The starting design is an antibody Fv modelled against the UPF0122 protein GX750_07060 from a Clostridia bacterium, where it sits across several helices and the N-terminus. The structures and binding effects described here all come from calculation, with no experiment behind them.

Target: MLDKVTRMAWLYDFYGSLLTEKQRRFVELYYHQDFSLAEIASLTGISRQAVYDLLKRSENALEDYEASLGFLEKYLEQQKIVAQLRELLLKAQVQEDLFRGADQLLTSLLEVYQET

Starting design: VH: EVQLVESGGGLVQPGGSLRLSCAASGFTFDLYSDHWVRQAPGKGLEWVASIIPSKGRTYYADSVKGRFTISADTSKNTAYLQMNSLRAEDTAVYYCARPDIIDDNALAYWGQGTLVTVSS VL: DIQMTQSPSSLSASVGDRVTITCRASQSIDNYLAWYQQKPGKAPKLLIYSADTLHSGVPSRFSGSRSGTDFTLTISSLQPEDFATYYCQQTESKSHTFGQGTKVEIK

In silico complex, binder last:
Amino acid sequence: MLDKVTRMAWLYDFYGSLLTEKQRRFVELYYHQDFSLAEIASLTGISRQAVYDLLKRSENALEDYEASLGFLEKYLEQQKIVAQLRELLLKAQVQEDLFRGADQLLTSLLEVYQET
Amino acid sequence: EVQLVESGGGLVQPGGSLRLSCAASGFTFDLYSDHWVRQAPGKGLEWVASIIPSKGRTYYADSVKGRFTISADTSKNTAYLQMNSLRAEDTAVYYCARPDIIDDNALAYWGQGTLVTVSS
Amino acid sequence: DIQMTQSPSSLSASVGDRVTITCRASQSIDNYLAWYQQKPGKAPKLLIYSADTLHSGVPSRFSGSRSGTDFTLTISSLQPEDFATYYCQQTESKSHTFGQGTKVEIK
């Protein structure tokens, strides 16, 4: 399980386009540009509590999409499986050219699911 | 199996600059975050900064924001901490740390630390 | 920012004692809480993550629990190698705040 900030970064990449424009703006100010709640409140002209509530609703929306679709969970499992396979290839002392070829294919497999 | 080695610490005058490096060995994935945590002599742990290299996202403690810059070179499996406008209170052992592969929301891997001393 | 108030600051205990260390978060952090052990001159060592999950290779005498914003590290039967300083850390916010530490000493 990723820490919250890292988790939000990945959920935003998977599901950010499904958020409203206002939700995306607040997530970007807080998580991507690292503004504080007070700074966002000053910038946007609403209260600090309203900023907090909007961010929580946005985070919950991202979590609800993940609960329904599971793209991050599946991606994390694929990363774990690929890591285990790479470790097995190293232990098997596969010929260097074959190992490099296999590793490149595994990298490509992970990159197929990583659309931005 | 992941190993982290910090370097670049030393003695510097107030207002000076240093650049710390954290070289990682072992497998890495674009899910890693790289963290710097410091510990002043006789004091507790203080989180300093983090980066999510695949996303280019950086975060800083208020005490260092604007003076320190965290960066990473994924091709070298190395993270950096550029420290500018150093103050006496920045004197500490600086650790780099990482979570485990995927399943850990805490810092499973730590380097041995590099000492930064800021004094005139 | 989220403050982590750790108690006690220090304690004295004997081998075999049950030891309890508490961290309180200033706001909800869900289960985004880790516990670390640190011995003098060494880097911290992860004990528990996600409030109650034991890290691989950590002895089963260590356990973690959560009640609201109160988090507890328990050592069921203190061993000689457990005399160290213990820290909690929240990972819910961007600033990943540590508690101030608890030093566990030989009585």

Binder residues are marked HC (heavy chain) or LC (light chain) and numbered sequentially along each chain; unmarked residues belong to the target. CDR-H1 lies against W10 and the helix bearing Y75 and Q79, while CDR-H2 reaches T6, D13, Y31 and H32. CDR-H3 and the light chain meet the N-terminal stretch from M1 to K4, and LC K94 forms a salt bridge with D34. This design is the initial reference.

Trial 1 combines HC S33->Q, HC I101->V and HC N105->M. The serine only grazes D3 and T6, the isoleucine has no lasting contact, and the asparagine lies against M1, L2 and D3, with a backbone hydrogen bond to M1. Predicted binding is essentially unchanged. HC Q33 hydrogen-bonds to D3 and T6 and HC V101 reaches Q79, but HC M105 loses the backbone bond and the D3 contact. Gains and losses may cancel.

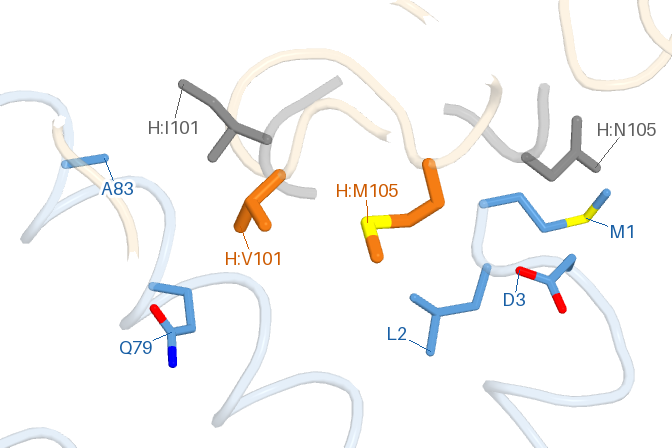
HC N105->M and HC I101->V near M1, L2, D3 and Q79, with old side chains in gray, new ones in orange and target residues in blue. Dashes in these pictures mark polar contacts in a single prediction; the discussion ignores those that don't recur across predictions.

Trial 2 makes HC F29->L, replacing a ring that rests on Q79 and A83. The calculation has no clear preference. The leucine keeps neither contact, which suggests that this packing contributes little.

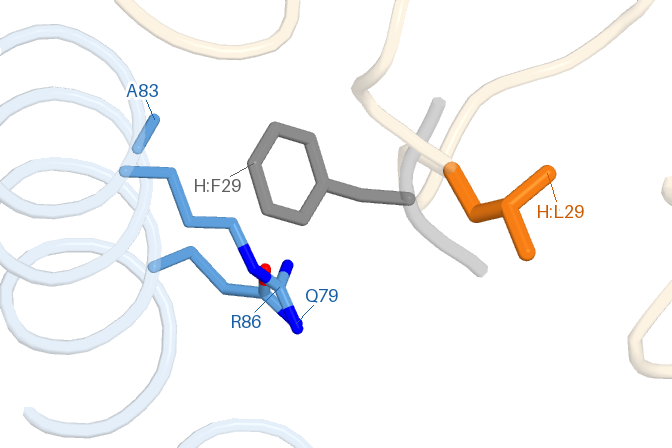
HC F29->L beside Q79, A83 and R86.

Trial 3 brings together HC D30->F, HC K55->Y and LC Y32->Q. The aspartate touches W10 and hydrogen-bonds to Y75 and Q114, the lysine lies along W10 and pairs with D13, and the original tyrosine covers D3 and K4. The set is predicted to destabilize the complex severely. No reliable pose emerges, so contacts cannot explain the result, although losing the charge pair with D13 is one possible cause.

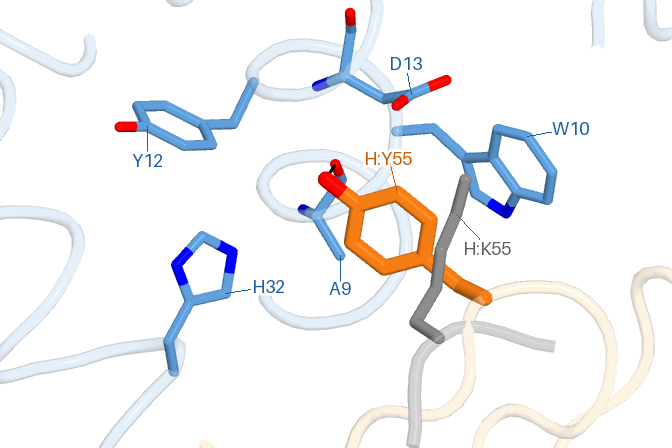
HC K55->Y with A9, W10, D13 and H32.

Trial 4 introduces HC Y59->L, HC D103->L and LC Y32->L. HC Y59 contacts V5, Y31 and D34 and hydrogen-bonds to the Y31 backbone. HC D103 has a backbone bond to M1 and a salt bridge to K80, and LC Y32 covers D3 and K4. The variant is a far poorer predicted binder. Its placement is uncertain, and no single substitution can be blamed.

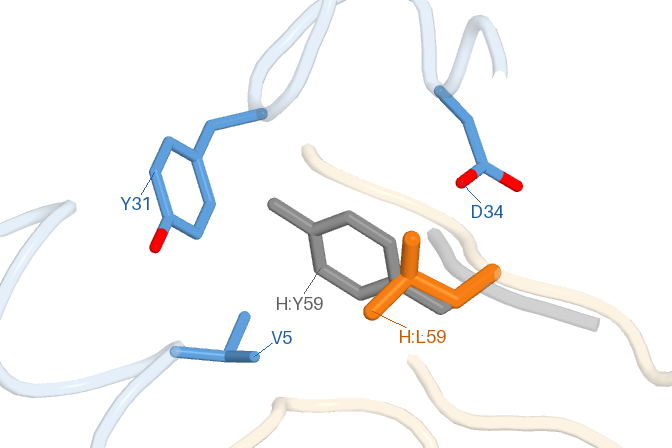
HC Y59->L near V5, Y31 and D34, with the variant laid onto the reference pose.

Trial 5 tests HC S54->K, HC I102->L and HC D103->T. The serine brushes W10, the isoleucine leans on K80, and the aspartate links to M1 and K80. The combination is disfavored by the calculation. HC K54 now meets W10 and Q114, and HC L102 stays on K80, but HC T103 has no persistent partner. Losing the aspartate's bonds may outweigh the added packing.

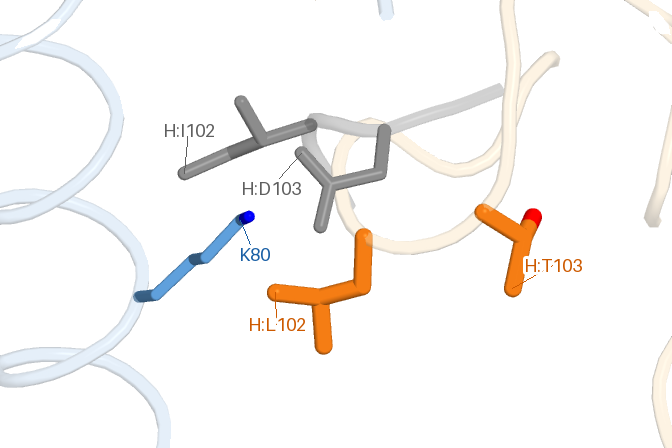
HC I102->L and HC D103->T beside K80, with the old binder laid onto the new pose.

Trial 6 joins HC K55->E, HC D103->Y and LC Y32->H, replacing the salt-bridge partners of D13 and K80 and the ring over D3 and K4. This is predicted to impair binding greatly. There is no trustworthy pose to inspect. A glutamate near D13 could be repelled, but the other substitutions may matter as much.

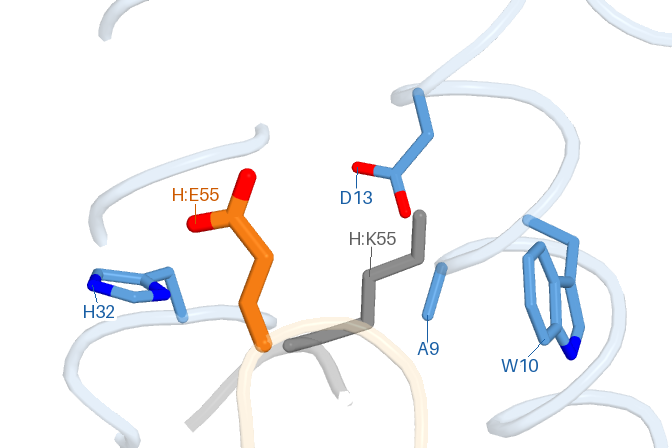
HC K55->E with A9, W10, D13 and H32.

Trial 7, LC E92->D, shortens an acidic side chain that pairs with K4 and K56. It performs about as well as the reference in silico. The aspartate retains only the bridge to K4, so the one to K56 appears dispensable.

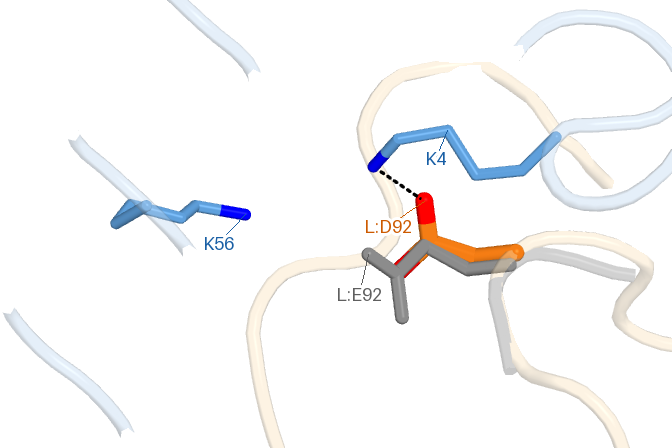
LC E92->D with K4 and K56.

Trial 8 makes LC T91->S at a residue whose backbone hydrogen-bonds to that of K4. Predicted stability holds level. The serine keeps this bond, as expected for an interaction that does not use the missing methyl group.

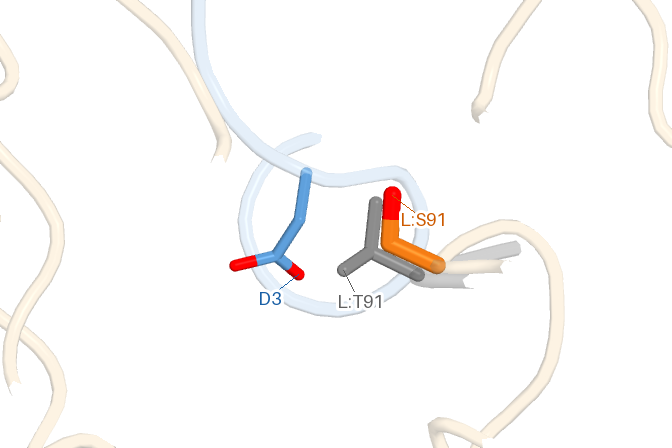
LC T91->S next to D3.

Trial 9, HC Y59->V, replaces the tyrosine that spans V5, Y31 and D34. The variant underperforms in silico. Valine touches only D34, and a new backbone hydrogen bond from HC Y60 to D34 apparently cannot compensate. The site probably needs the ring's reach, its hydrogen bond to the Y31 backbone, or both.

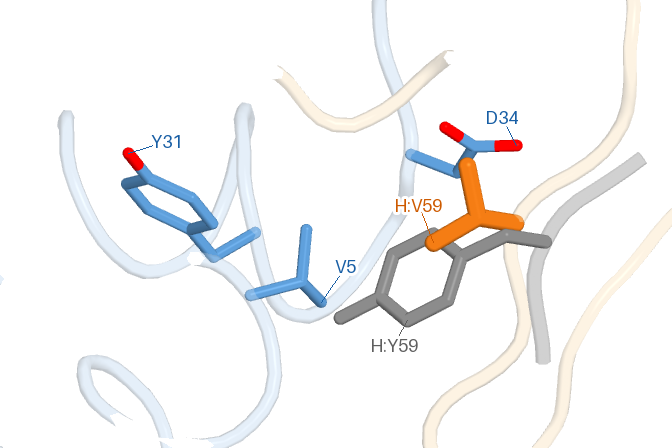
HC Y59->V with V5, Y31 and D34.

Trial 10 combines HC I52->Q, HC R57->T and LC T91->Y. The isoleucine rests on T6, the arginine lies against H32 and hydrogen-bonds to it, and the original threonine makes the backbone bond to K4. The result is a poorer predicted binder. HC Q52 gains a hydrogen bond to T6, but HC T57 touches H32 without bonding, and LC Y91 meets D3 while losing the K4 bond. These lost bonds are plausible causes, as are contacts lost in CDR-H1.

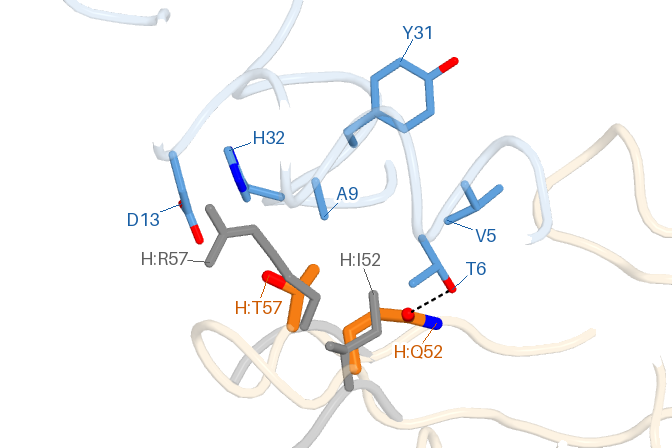
HC R57->T and HC I52->Q near T6, A9, D13 and H32.

Trial 11 makes HC L31->V, trimming a leucine that sits among W10, Y75, L76 and Q79. The substitution is predicted to improve binding, and the variant becomes the reference. The valine itself has no lasting contact, but neighboring HC Y32 now settles against L2, W10 and L76, while HC F27 leaves R86 and HC D30 loses its W10 packing and Y75 bond. The smaller side chain may let the loop seat its tyrosine more favorably.

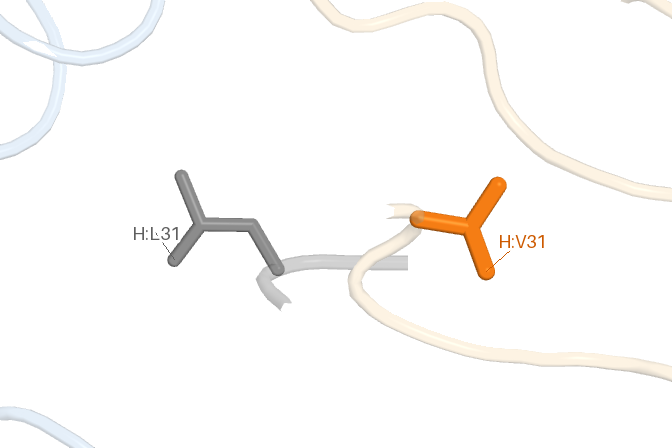
HC L31->V, with the old binder laid onto the new pose and no target residue near enough to draw.

Trial 12 adds HC S33->T, HC R57->Y and HC P99->L. In this reference the serine and proline have no steady partners, while the arginine contacts A9, hydrogen-bonds to H32 and pairs with D13. The set is predicted to stabilize the complex and is carried forward as the reference. HC T33 hydrogen-bonds to T6, HC L99 makes a hydrophobic contact with L2, and HC Y57 preserves the A9 and H32 interactions without the salt bridge. The pose also shifts, bringing HC V31 onto W10 as HC Y32 withdraws. Engaging previously idle positions probably helps, though no substitution can take sole credit.

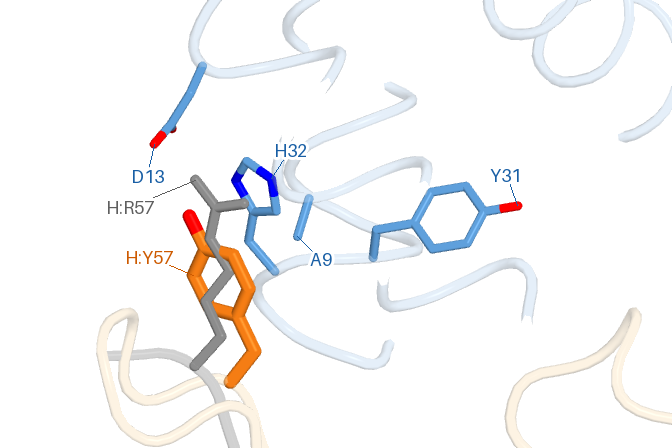
HC R57->Y with A9, D13, Y31 and H32.

Trial 13 tests HC D30->G, LC T53->N and LC T91->L. The aspartate now hydrogen-bonds to Y75 and Q79, LC T53 is unengaged, and LC T91 touches D3 and bonds to the backbones of L2 and K4. The calculation finds little difference, so the reference stays. Glycine merely skims Q79, and LC N53 remains unengaged. LC L91 keeps the K4 bond and lies against L2 and D3, perhaps making up for its lost bond to L2.

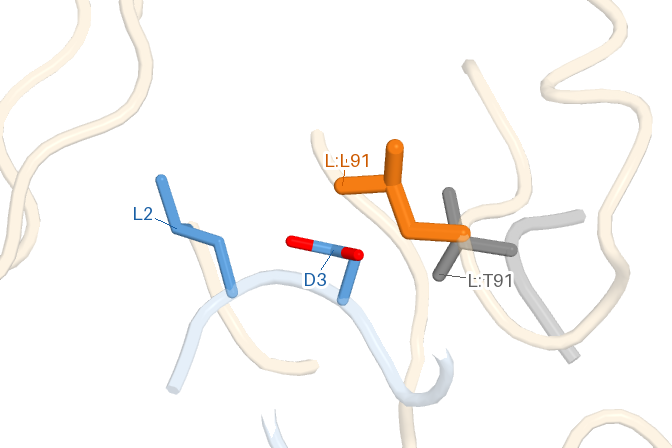
LC T91->L beside L2 and D3.

Trial 14 makes HC L99->W, HC I101->L and HC I102->Y. HC L99 touches L2, HC I101 touches M1 and L76, and HC I102 spans L76, Q79 and K80. Predicted binding is about the same, and the substitutions are not kept. The new residues meet D3, M1 and K80 respectively, suggesting that this loop can accommodate several large nonpolar or aromatic shapes.

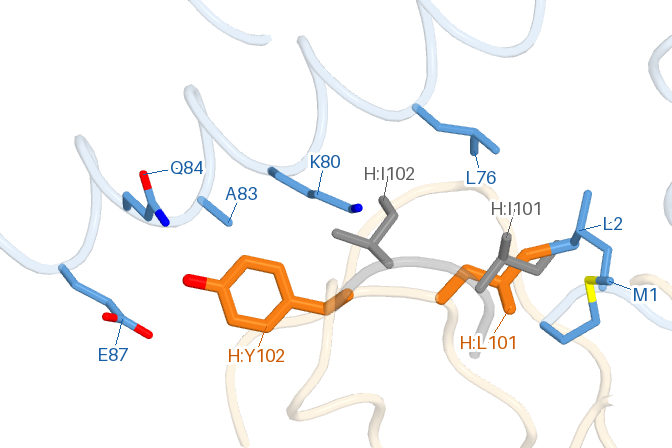
HC I101->L and HC I102->Y near M1, L2, L76 and K80.

Trial 15 isolates HC D30->G, removing the side chain that bonds to Y75 and Q79. The effect is neutral in silico, leaving the reference in place. Glycine only brushes W10 and Q79. The aspartate's hydrogen bonds seem to add little, possibly because water satisfies these polar groups just as well.

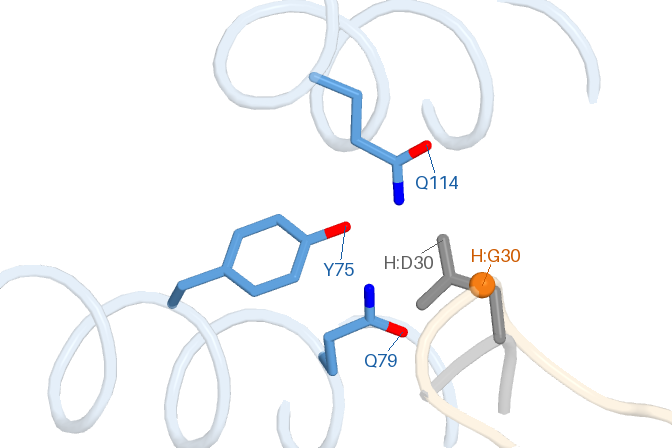
HC D30->G with Y75, Q79 and Q114.

The best design overall comes from trial 12 and carries HC L31->V, HC S33->T, HC R57->Y and HC P99->L. It is a far better predicted binder than the start, and its interface is modelled with confidence.

Final design: VH: EVQLVESGGGLVQPGGSLRLSCAASGFTFDVYTDHWVRQAPGKGLEWVASIIPSKGYTYYADSVKGRFTISADTSKNTAYLQMNSLRAEDTAVYYCARLDIIDDNALAYWGQGTLVTVSS VL: DIQMTQSPSSLSASVGDRVTITCRASQSIDNYLAWYQQKPGKAPKLLIYSADTLHSGVPSRFSGSRSGTDFTLTISSLQPEDFATYYCQQTESKSHTFGQGTKVEIK

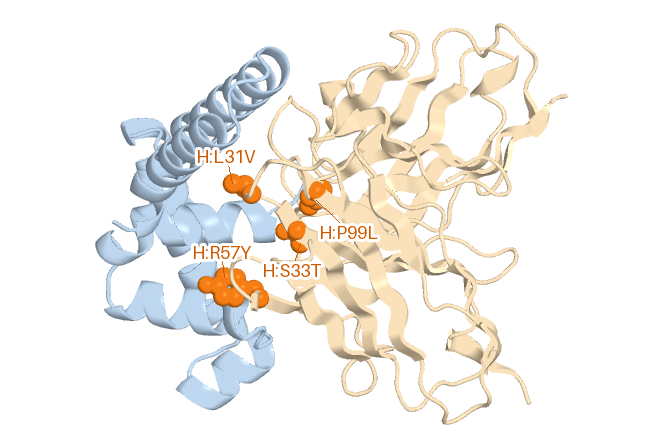
The whole final complex, with the target in pale blue, the binder in pale orange and side chains that differ from the start as orange spheres.

Against this target, the predictions favor a binder that surrounds the N-terminus while gripping the nearby helices. L2 takes nonpolar contacts from HC L99, HC A106 and LC Y49. K4 is held by LC Y32, an acidic residue at LC 92 and the backbone of LC 91, a bond that survives with threonine, serine or leucine. Along the helices, the calculation prefers valine to leucine at HC 31, and tyrosine to valine at HC 59. Hydrogen-bonding HC T33 and HC Y57 are favored as a group with HC L99. HC K55 and LC K94 supply positive charges opposite D13 and D34, though neither is tested alone.

The clearest thing to avoid is a small aliphatic residue at HC 59. Replacing HC K55, HC D103 or LC Y32 also looks risky, since every variant that does so is disfavored. That evidence comes only from combined substitutions in the starting design, however, and HC D103 makes no steady contact in the final one. The predictions leave more freedom at HC 29, HC 30 and HC 101, where a visible contact is not necessarily an important one.